Side-chain substitutions in a minibinder against a nucleotidyltransferase

The target was a nucleotidyltransferase from the bacterial family Micromonosporaceae, or possibly one domain of it, with this sequence: MTSFLEHPGFKLLLGLGLSPEGFAVAGSGPLFARGWITDPGDVDVIARGATWDQVRELGQVDDAPFSRVKRVLLFDGQIEVLDGWFPEIWDVDGLIDDSDVIEGVRFVRLAVIAQTKKLLRRPRDELHLKVLAAHGWVG

Its binding site was a largely hydrophobic patch, assembled from helix, strand and loop residues and bordered by charged groups. The binder was a helical protein of 66 residues that began with this sequence: GFSKLSEKEKDKVIERIIEKVEDPKVRKTLRRMPRKLQVIYLAVHFGENNEEIREAYRDAFGRDLQ

Computed backbone of the complex, before any changes:
Amino acid sequence: MTSFLEHPGFKLLLGLGLSPEGFAVAGSGPLFARGWITDPGDVDVIARGATWDQVRELGQVDDAPFSRVKRVLLFDGQIEVLDGWFPEIWDVDGLIDDSDVIEGVRFVRLAVIAQTKKLLRRPRDELHLKVLAAHGWVG
Amino acid sequence: GFSKLSEKEKDKVIERIIEKVEDPKVRKTLRRMPRKLQVIYLAVHFGENNEEIREAYRDAFGRDLQ
Repeated sequence: MTSFLEHPGFKLLLGLGLSPEGFAVAGSGPLFARGWITDPGDVDVIARGATWDQVRELGQVDDAPFSRVKRVLLFDGQIEVLDGWFPEIWDVDGLIDDSDVIEGVRFVRLAVIAQTKKLLRRPRDELHLKVLAAHGWVG
Repeated sequence: GFSKLSEKEKDKVIERIIEKVEDPKVRKTLRRMPRKLQVIYLAVHFGENNEEIREAYRDAFGRDLQ
């Protein structure tokens, strides 16, 4: 059993030295950190305030394809940092403040992750919804 | 170690390592990264085995990294 902290993407993320209060991991990371999946893919991160301002200087800011927010890709896309998460539905401060902490890293709560995957319904999201259901997160 | 090098020394080491990357797509991507990200990337992917960093330093400066 290996900690998510050993994954290269998380090592890169923590190497940035960001304030832990300024970001939370979203996407598939919350499942990976719990050991429920073996590959998180890219590491998706939401960031706010000064933390977002710091990160946006490290790459090119674009529009995110699905979440209607700005994003920057770091390390050839191994990390995607966004300034929000479906802002019609969730407030970024709420998502970060009300996140789960695992080994010192904030993760967006599973209810939000499940709702996100139901909105997207990509093949990988469908697989992850089954994993969530197996761990008691049913719709 | 690598993280304690001067900024000029880091620049030379990074340049040497990038020149040795065989995959041109990876090499181009590394060259486009800001220096802060290059340092982090190299520390993550080369930190467990310092031999490539030590070799690049020796190539650049003619002495062993301490």

On the target, Lys11, Leu12, Gly15 and Leu16 formed a helical stretch of the site. Leu58 came from another helix, Leu74 from a strand, and Phe75 and Asp76 from the adjoining loop. The binder laid its third helix across this surface through Leu37, Ile40, Tyr41 and Val44, with further contacts from Thr29, Met33 and Pro34.

All structures and effects described here were computed, and none was measured by experiment. Each variant carried substitutions in the binder and was compared with the template, the best design up to that point, from which it was made.

The first substitution was Thr29→Ser, in the binder's second helix, where threonine rested against target Asp76. The predicted outcome for engagement of the target was an improvement. Serine kept that contact and added a hydrogen bond to the aspartate, perhaps because its hydroxyl could turn more freely without a neighboring methyl group. Elsewhere, binder Lys36 met target Leu58, and binder Tyr57 formed a hydrogen bond to the backbone of target Gly15. This variant became the template.

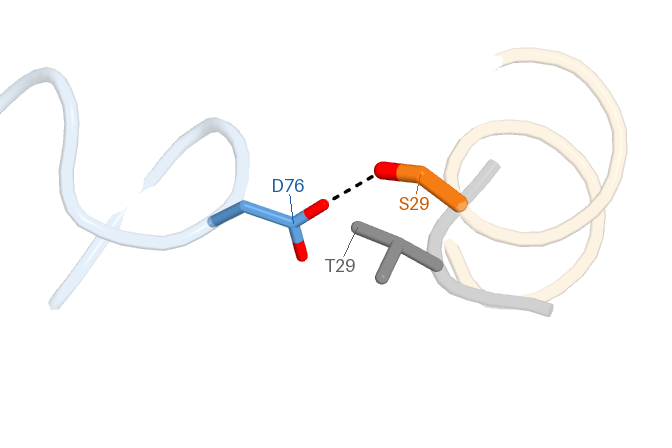
Thr29→Ser beside target Asp76, with the old side chain in gray, the new one in orange and the target in blue. These views use one predicted model apiece and draw its polar contacts as dashes; some don't hold up in repeat predictions, and the text doesn't count them.

Arg63→Glu reversed the charge of a loop residue that only grazed target Leu14 through Gly17. The change seemed to hurt modelled binding, and it was set aside. Glutamate made no lasting contact with the target. An acid may be unwelcome near the backbone carbonyls at the end of a helix, although such faint contacts could not establish the cause.

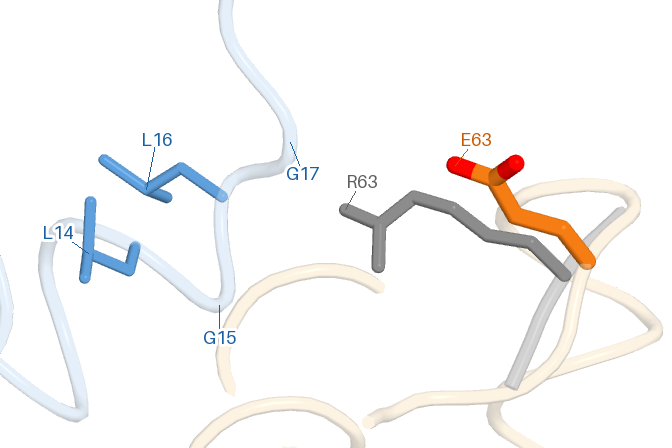
Arg63→Glu with target Leu14, Gly15, Leu16 and Gly17.

Ser29→Thr was combined with Tyr41→Gln. The serine had hydrogen-bonded to target Asp76, while the tyrosine, in the third helix, lay against target Leu12 and Phe75. The variant was predicted to be strongly affinity-lowering and was dropped. No reliable bound arrangement emerged. Since the starting design had docked with threonine, the likely cause was the exchange of a broad aromatic surface for a polar amide.

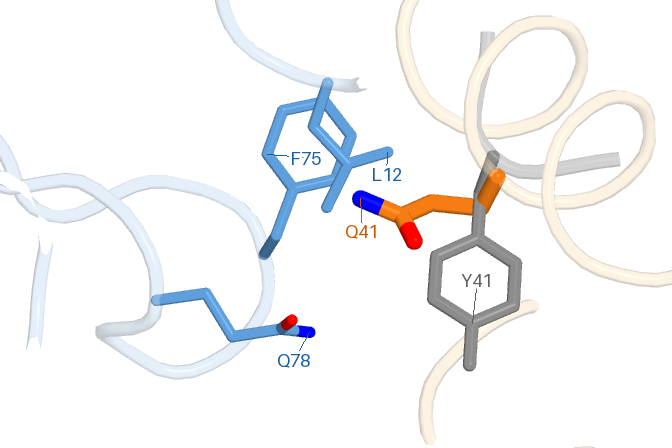
Tyr41→Gln, superimposed on the template's pose, with target Leu12, Phe75 and Gln78.

Met33→Tyr and Ile40→Val were made together. The methionine, in the loop before the third helix, touched target Phe75, and the isoleucine, within that helix, touched target Leu12, Gly15, Leu16 and Phe75. Here the pair greatly raised predicted binding, and both substitutions entered the template. Tyr33 lay against target Phe75 and Asp76 and hydrogen-bonded to the latter, while Val40 kept the isoleucine's partners except Leu12. Either the added bond or a better fit of the smaller valine might have been responsible, and this variant alone could not distinguish them.

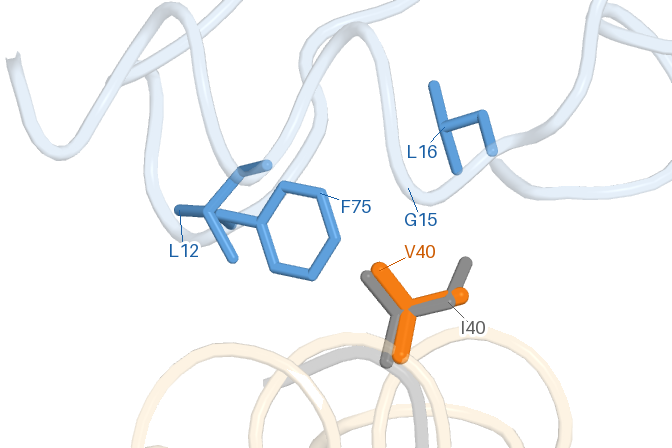
Ile40→Val with target Leu12, Gly15, Leu16 and Phe75.

Tyr57→Arg replaced the fourth-helix residue that hydrogen-bonded to the backbone of target Gly15. Once it was made, the modelled interaction was about as strong as before, and the template kept tyrosine. Arginine bonded to the same backbone, and binder Arg63 gained a hydrogen bond to the backbone of target Gly17. One long hydrogen-bond donor could apparently stand in for another.

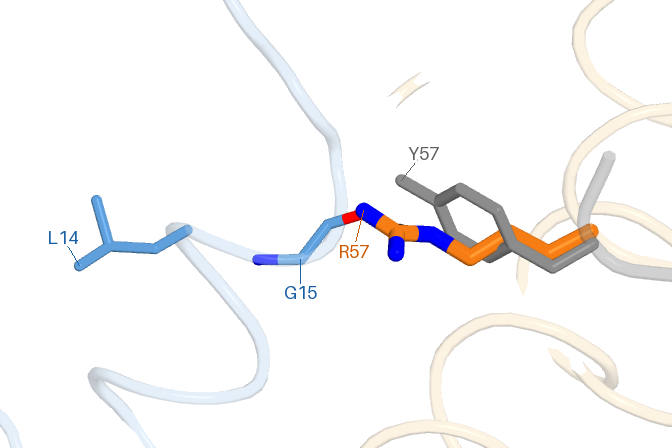
Tyr57→Arg with target Leu14 and Gly15.

Tyr33→Asn and Leu37→Arg altered, respectively, the loop contact with target Phe75 and Asp76 and a third-helix contact with target Leu58, Leu74 and Phe75. In simulations of the complex, this variant was predicted to bind far less favorably than the template, and it was discarded. It could not be placed on the target with confidence. Burying a charge among hydrophobic residues was probably costly, but shortening residue 33 may also have contributed.

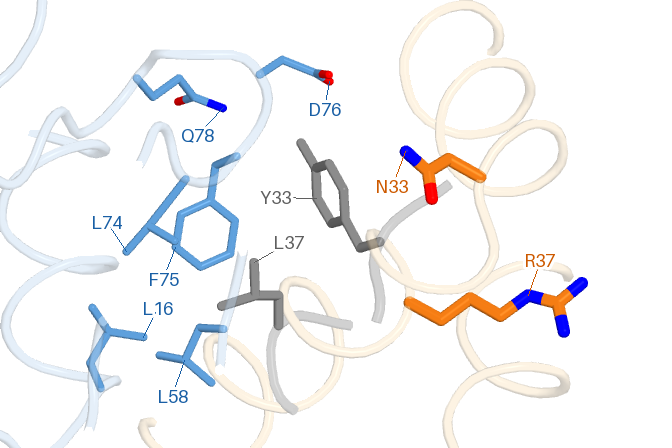
Leu37→Arg and Tyr33→Asn, superimposed on the template's pose, with target Leu58, Leu74, Phe75 and Asp76.

Tyr33→Phe removed only the hydroxyl that bonded to target Asp76. The computed outcome was a large loss of engagement, so tyrosine stayed. The ring still touched target Phe75 and Asp76, but the hydrogen bond was gone. A plausible reading is that a rigid ring pressed against a carboxylate screens it from water, and is therefore tolerated only if it offers a polar partner in return.

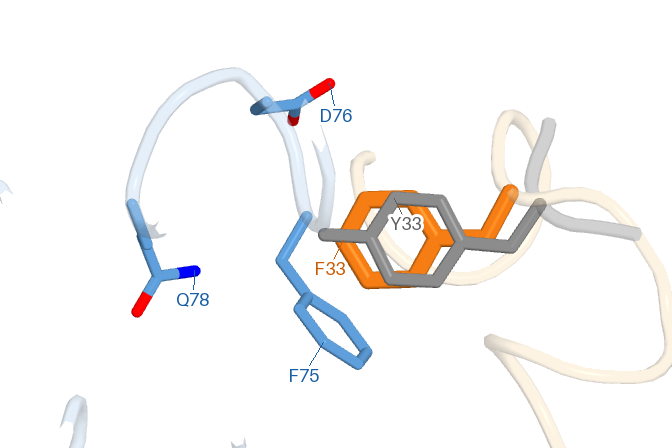
Tyr33→Phe with target Phe75, Asp76 and Gln78.

Leu65→Phe changed a loop residue near the binder's C terminus that rested on target Gly15. The substitution seemed to help predicted binding and was carried into the template. Phenylalanine itself only brushed that glycine, but binder Val40 now reached target Leu12. The benefit may have come indirectly, from a shift in how the binder sat, as the ring's own contacts did not explain it.

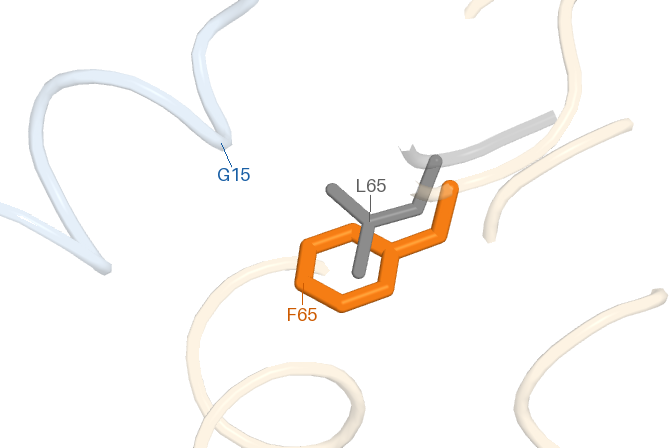
Leu65→Phe with target Gly15.

Leu37→Ile put an isomer in place of the leucine that met target Leu58, Leu74 and Phe75. It was predicted to be affinity-lowering and was not adopted. Isoleucine retained target Leu58 and Phe75 but lost Leu74. Branching closer to the backbone presumably filled this recess less well, which suggests that shape mattered in addition to hydrophobicity.

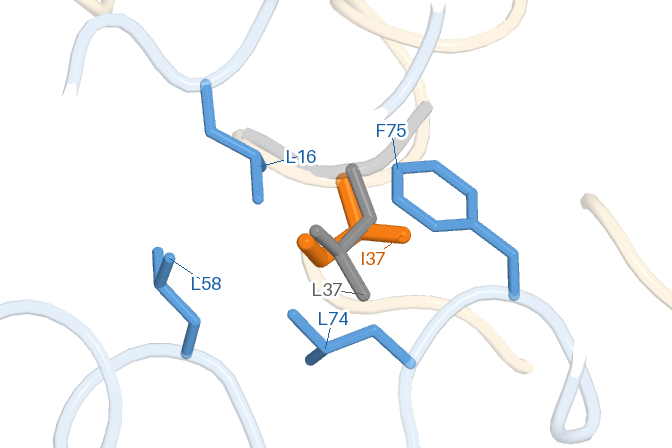
Leu37→Ile with target Leu16, Leu58, Leu74 and Phe75.

Lys36→Arg was paired with Tyr57→Trp. The lysine, in the third helix, lay along target Leu58, and the tyrosine both touched and hydrogen-bonded to target Gly15. Here the substitutions sharply lowered predicted binding, and neither was kept. Arg36 preserved the leucine contact and added a salt bridge to target Glu57, whereas Trp57 lost the backbone bond and scarcely reached the target. Binder Val40 also parted from target Leu12, and binder Phe61 from target Leu16. These losses apparently outweighed anything the salt bridge offered.

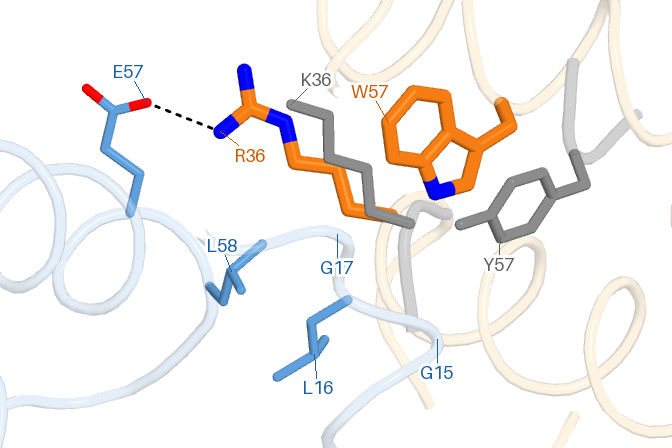
Lys36→Arg and Tyr57→Trp with target Gly15, Leu16, Glu57 and Leu58.

Lys36→Phe and Leu37→Phe placed rings at adjacent positions that both touched target Leu58, the second also meeting target Leu74 and Phe75. Once they were made, the modelled interaction was severely undermined, and the template stood. No dependable complex was obtained. Crowding at the start of the third helix was a possible cause, though neither ring could be blamed separately.

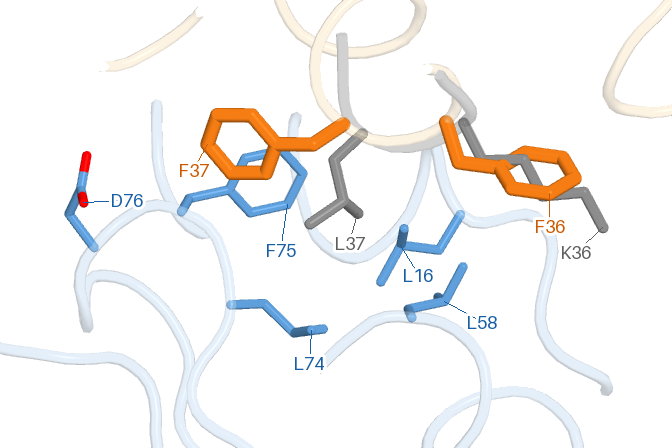
Leu37→Phe and Lys36→Phe, superimposed on the template's pose, with target Leu58, Leu74 and Phe75.

Tyr41→Leu exchanged the ring lying on target Leu12 and Phe75 for a smaller aliphatic group. The variant's computed binding was much less favorable than the template's, and it was rejected. Its position on the target was uncertain. Together with the glutamine result, this suggested that the position needed tyrosine's reach or flat face, which hydrophobicity alone could not replace.

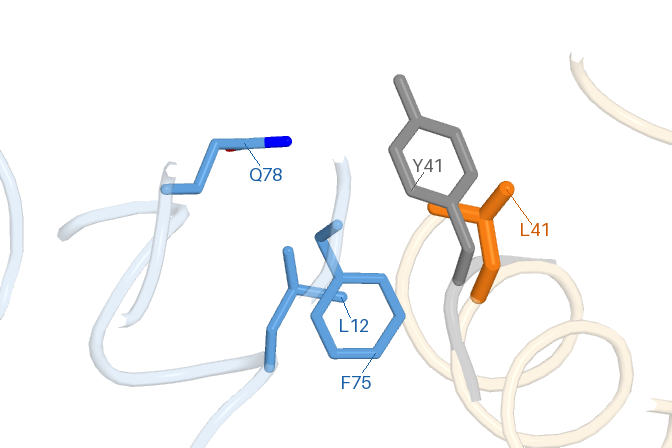
Tyr41→Leu with target Leu12, Phe75 and Gln78.

Leu37→Phe was next combined with Phe65→Val, changing the contact with target Leu58, Leu74 and Phe75 and the glancing one with target Gly15. The predicted outcome was a large loss, and the pair was dropped. No convincing binding mode was found. Phe37 was common to two such variants, making its bulk the natural suspect, but it was never tested alone.

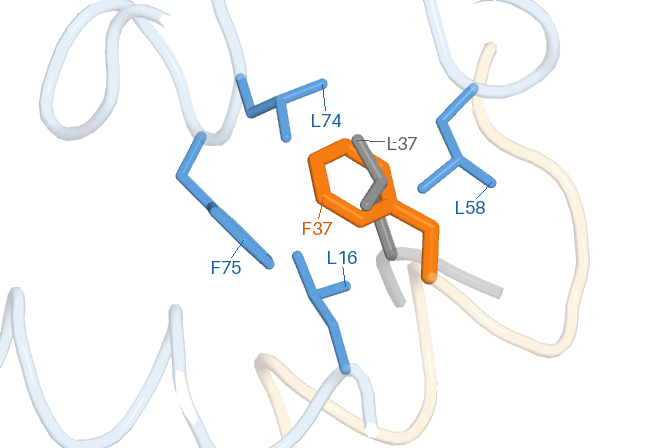
Leu37→Phe with target Leu16, Leu58, Leu74 and Phe75.

Tyr33→Arg and Phe61→Asn replaced the loop ring on target Phe75 and Asp76 and a fourth-helix ring on target Leu16. The combination seemed to hurt computed binding badly and was not retained. Arg33 merely skimmed target Asp76, Asn61 hardly met target Gly15 and Leu16, and binder Arg32 lost its salt bridge to the aspartate. Weaker packing on both sides of the site probably contributed, in unknown proportions.

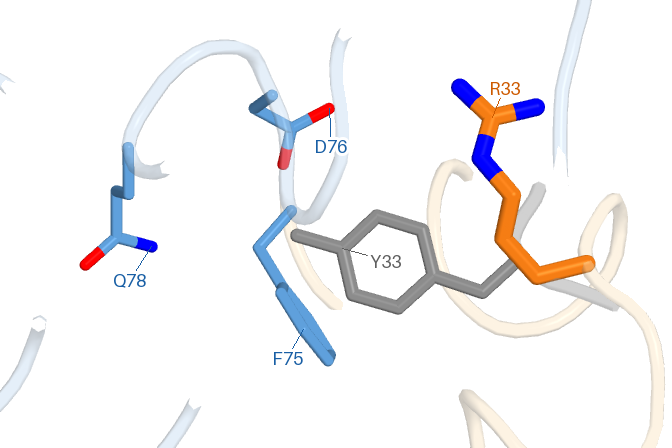
Tyr33→Arg with target Phe75, Asp76 and Gln78.

Val44→Ala trimmed the third-helix residue that sat against target Lys11 and Leu12. It was predicted to be strongly affinity-lowering, so valine remained. Alanine made only marginal contact with either residue, and the missing methyl groups likely left a gap between the two helices.

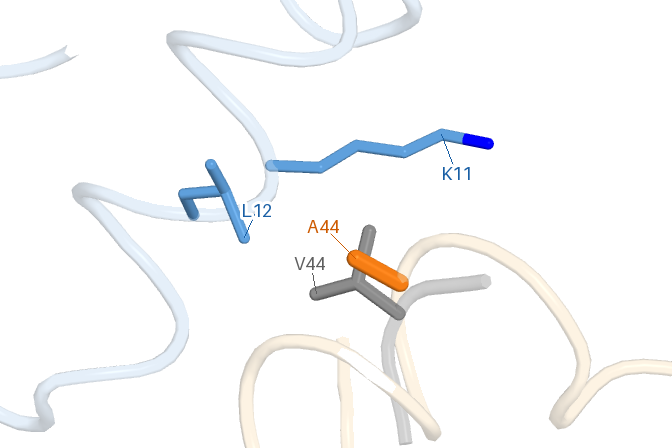
Val44→Ala with target Lys11 and Leu12.

Arg32→Val changed the second-helix residue that formed a salt bridge with target Asp76. Here predicted binding held roughly steady, and the template was left as it was. Valine had no persistent contact with the target. The bridge therefore seemed to be worth little, as is common when water competes for both charges.

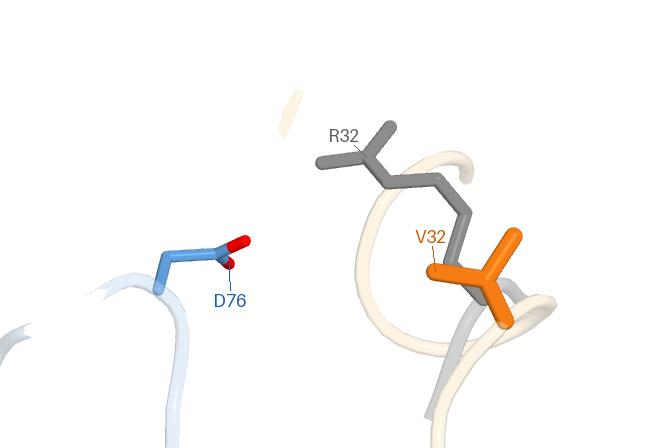
Arg32→Val with target Asp76.

Ser29→Asn and Tyr41→Trp enlarged both a hydrogen-bond partner of target Asp76 and the ring on target Leu12 and Phe75. With these in place, the modelled interaction was greatly weakened, and neither was carried forward. Asn29 bonded to and rested against the aspartate, but Trp41 touched only target Phe75. Binder Tyr57 lost its bond to target Gly15, and binder Phe61 its contact with target Leu16. Extra bulk at either position may have levered the fourth helix away.

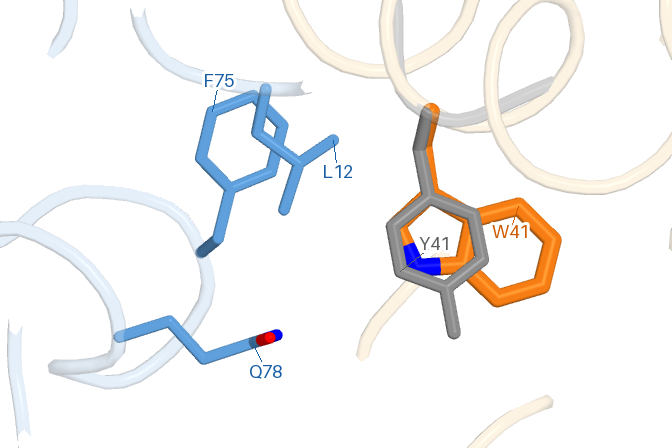
Tyr41→Trp with target Leu12, Phe75 and Gln78.

Tyr33→Lys put a flexible cation in place of the ring that covered target Phe75 and bonded to target Asp76. The variant was predicted to bind less favorably than the template and was set aside. Lysine formed a salt bridge with the aspartate but gave up the phenylalanine contact. Charge pairing apparently did not repay the lost hydrophobic packing.

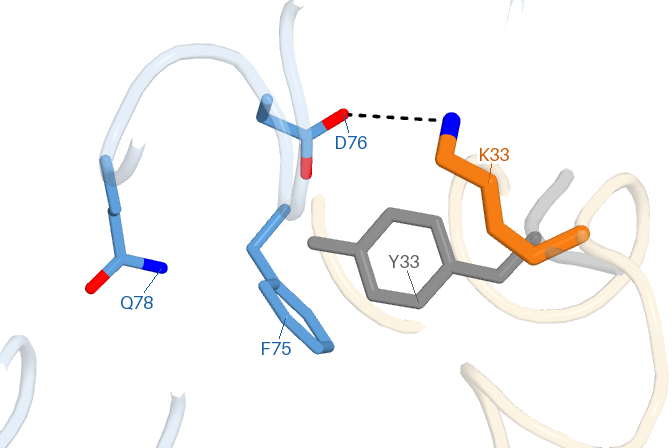
Tyr33→Lys with target Phe75, Asp76 and Gln78.

Tyr33→Met restored the starting residue where tyrosine touched target Phe75 and Asp76. The predicted outcome was essentially no change, and the template kept tyrosine. Methionine lay on target Phe75 without engaging the aspartate, and binder Pro34 regained contact with target Leu58. The hydrogen bond thus seemed dispensable when no ring pressed on the carboxylate. By inference, the earlier gain from Met33→Tyr with Ile40→Val owed more to the valine, although the template had since acquired Phe65.

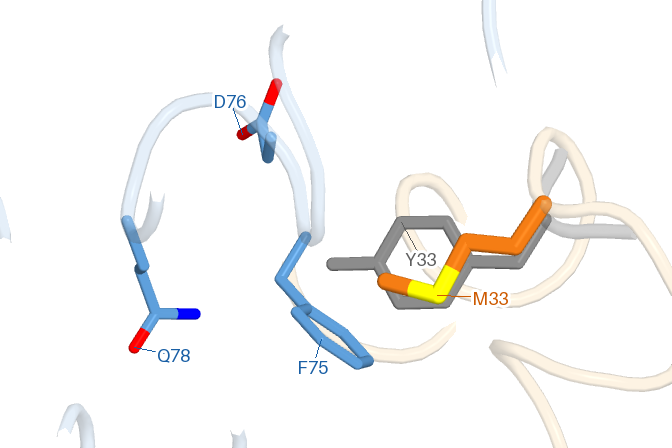
Tyr33→Met with target Phe75, Asp76 and Gln78.

The best design overall carried Thr29→Ser, Met33→Tyr, Ile40→Val and Leu65→Phe. Its interface was modelled with confidence, and it was predicted to bind far better than the starting design. Its sequence was: GFSKLSEKEKDKVIERIIEKVEDPKVRKSLRRYPRKLQVVYLAVHFGENNEEIREAYRDAFGRDFQ

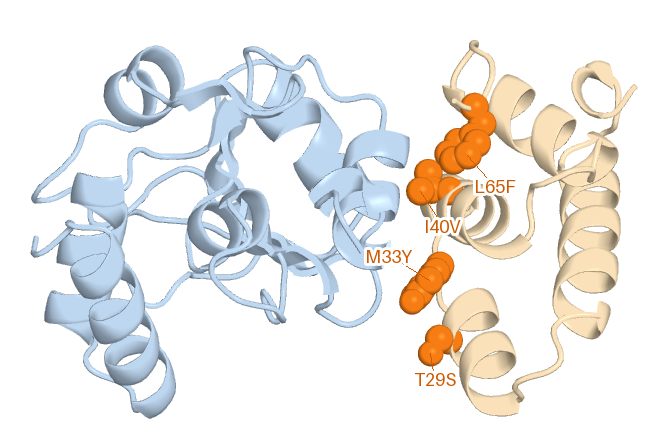
The final complex, with the target in pale blue, the binder in pale orange and the side chains that differ from the start as orange spheres.

For this target, the predictions favored a closely fitted hydrophobic face on the binder's third helix. This comprised Leu37 against target Leu58, Leu74 and Phe75, a compact Val40 over target Gly15 and its neighbors, Tyr41 across target Leu12 and Phe75, and Val44 against target Lys11 and Leu12. Binder position 33 was best served by tyrosine or methionine, which covered target Phe75 without setting a bare ring against target Asp76. Around this core, the predictions favored Ser29 bonding to that aspartate, tyrosine or arginine at 57 bonding to the backbone of target Gly15, and Phe65. Binder Phe61 rested on target Leu16 in the best design, though its contribution was never isolated.

The predictions disfavored reshaping binder Leu37, replacing Tyr41, shrinking Val44, and placing phenylalanine or lysine at 33 or glutamate at 63. Paired substitutions that brought charge or larger rings into the core also fared poorly. Salt bridges offered little expected benefit, and none made up for lost packing.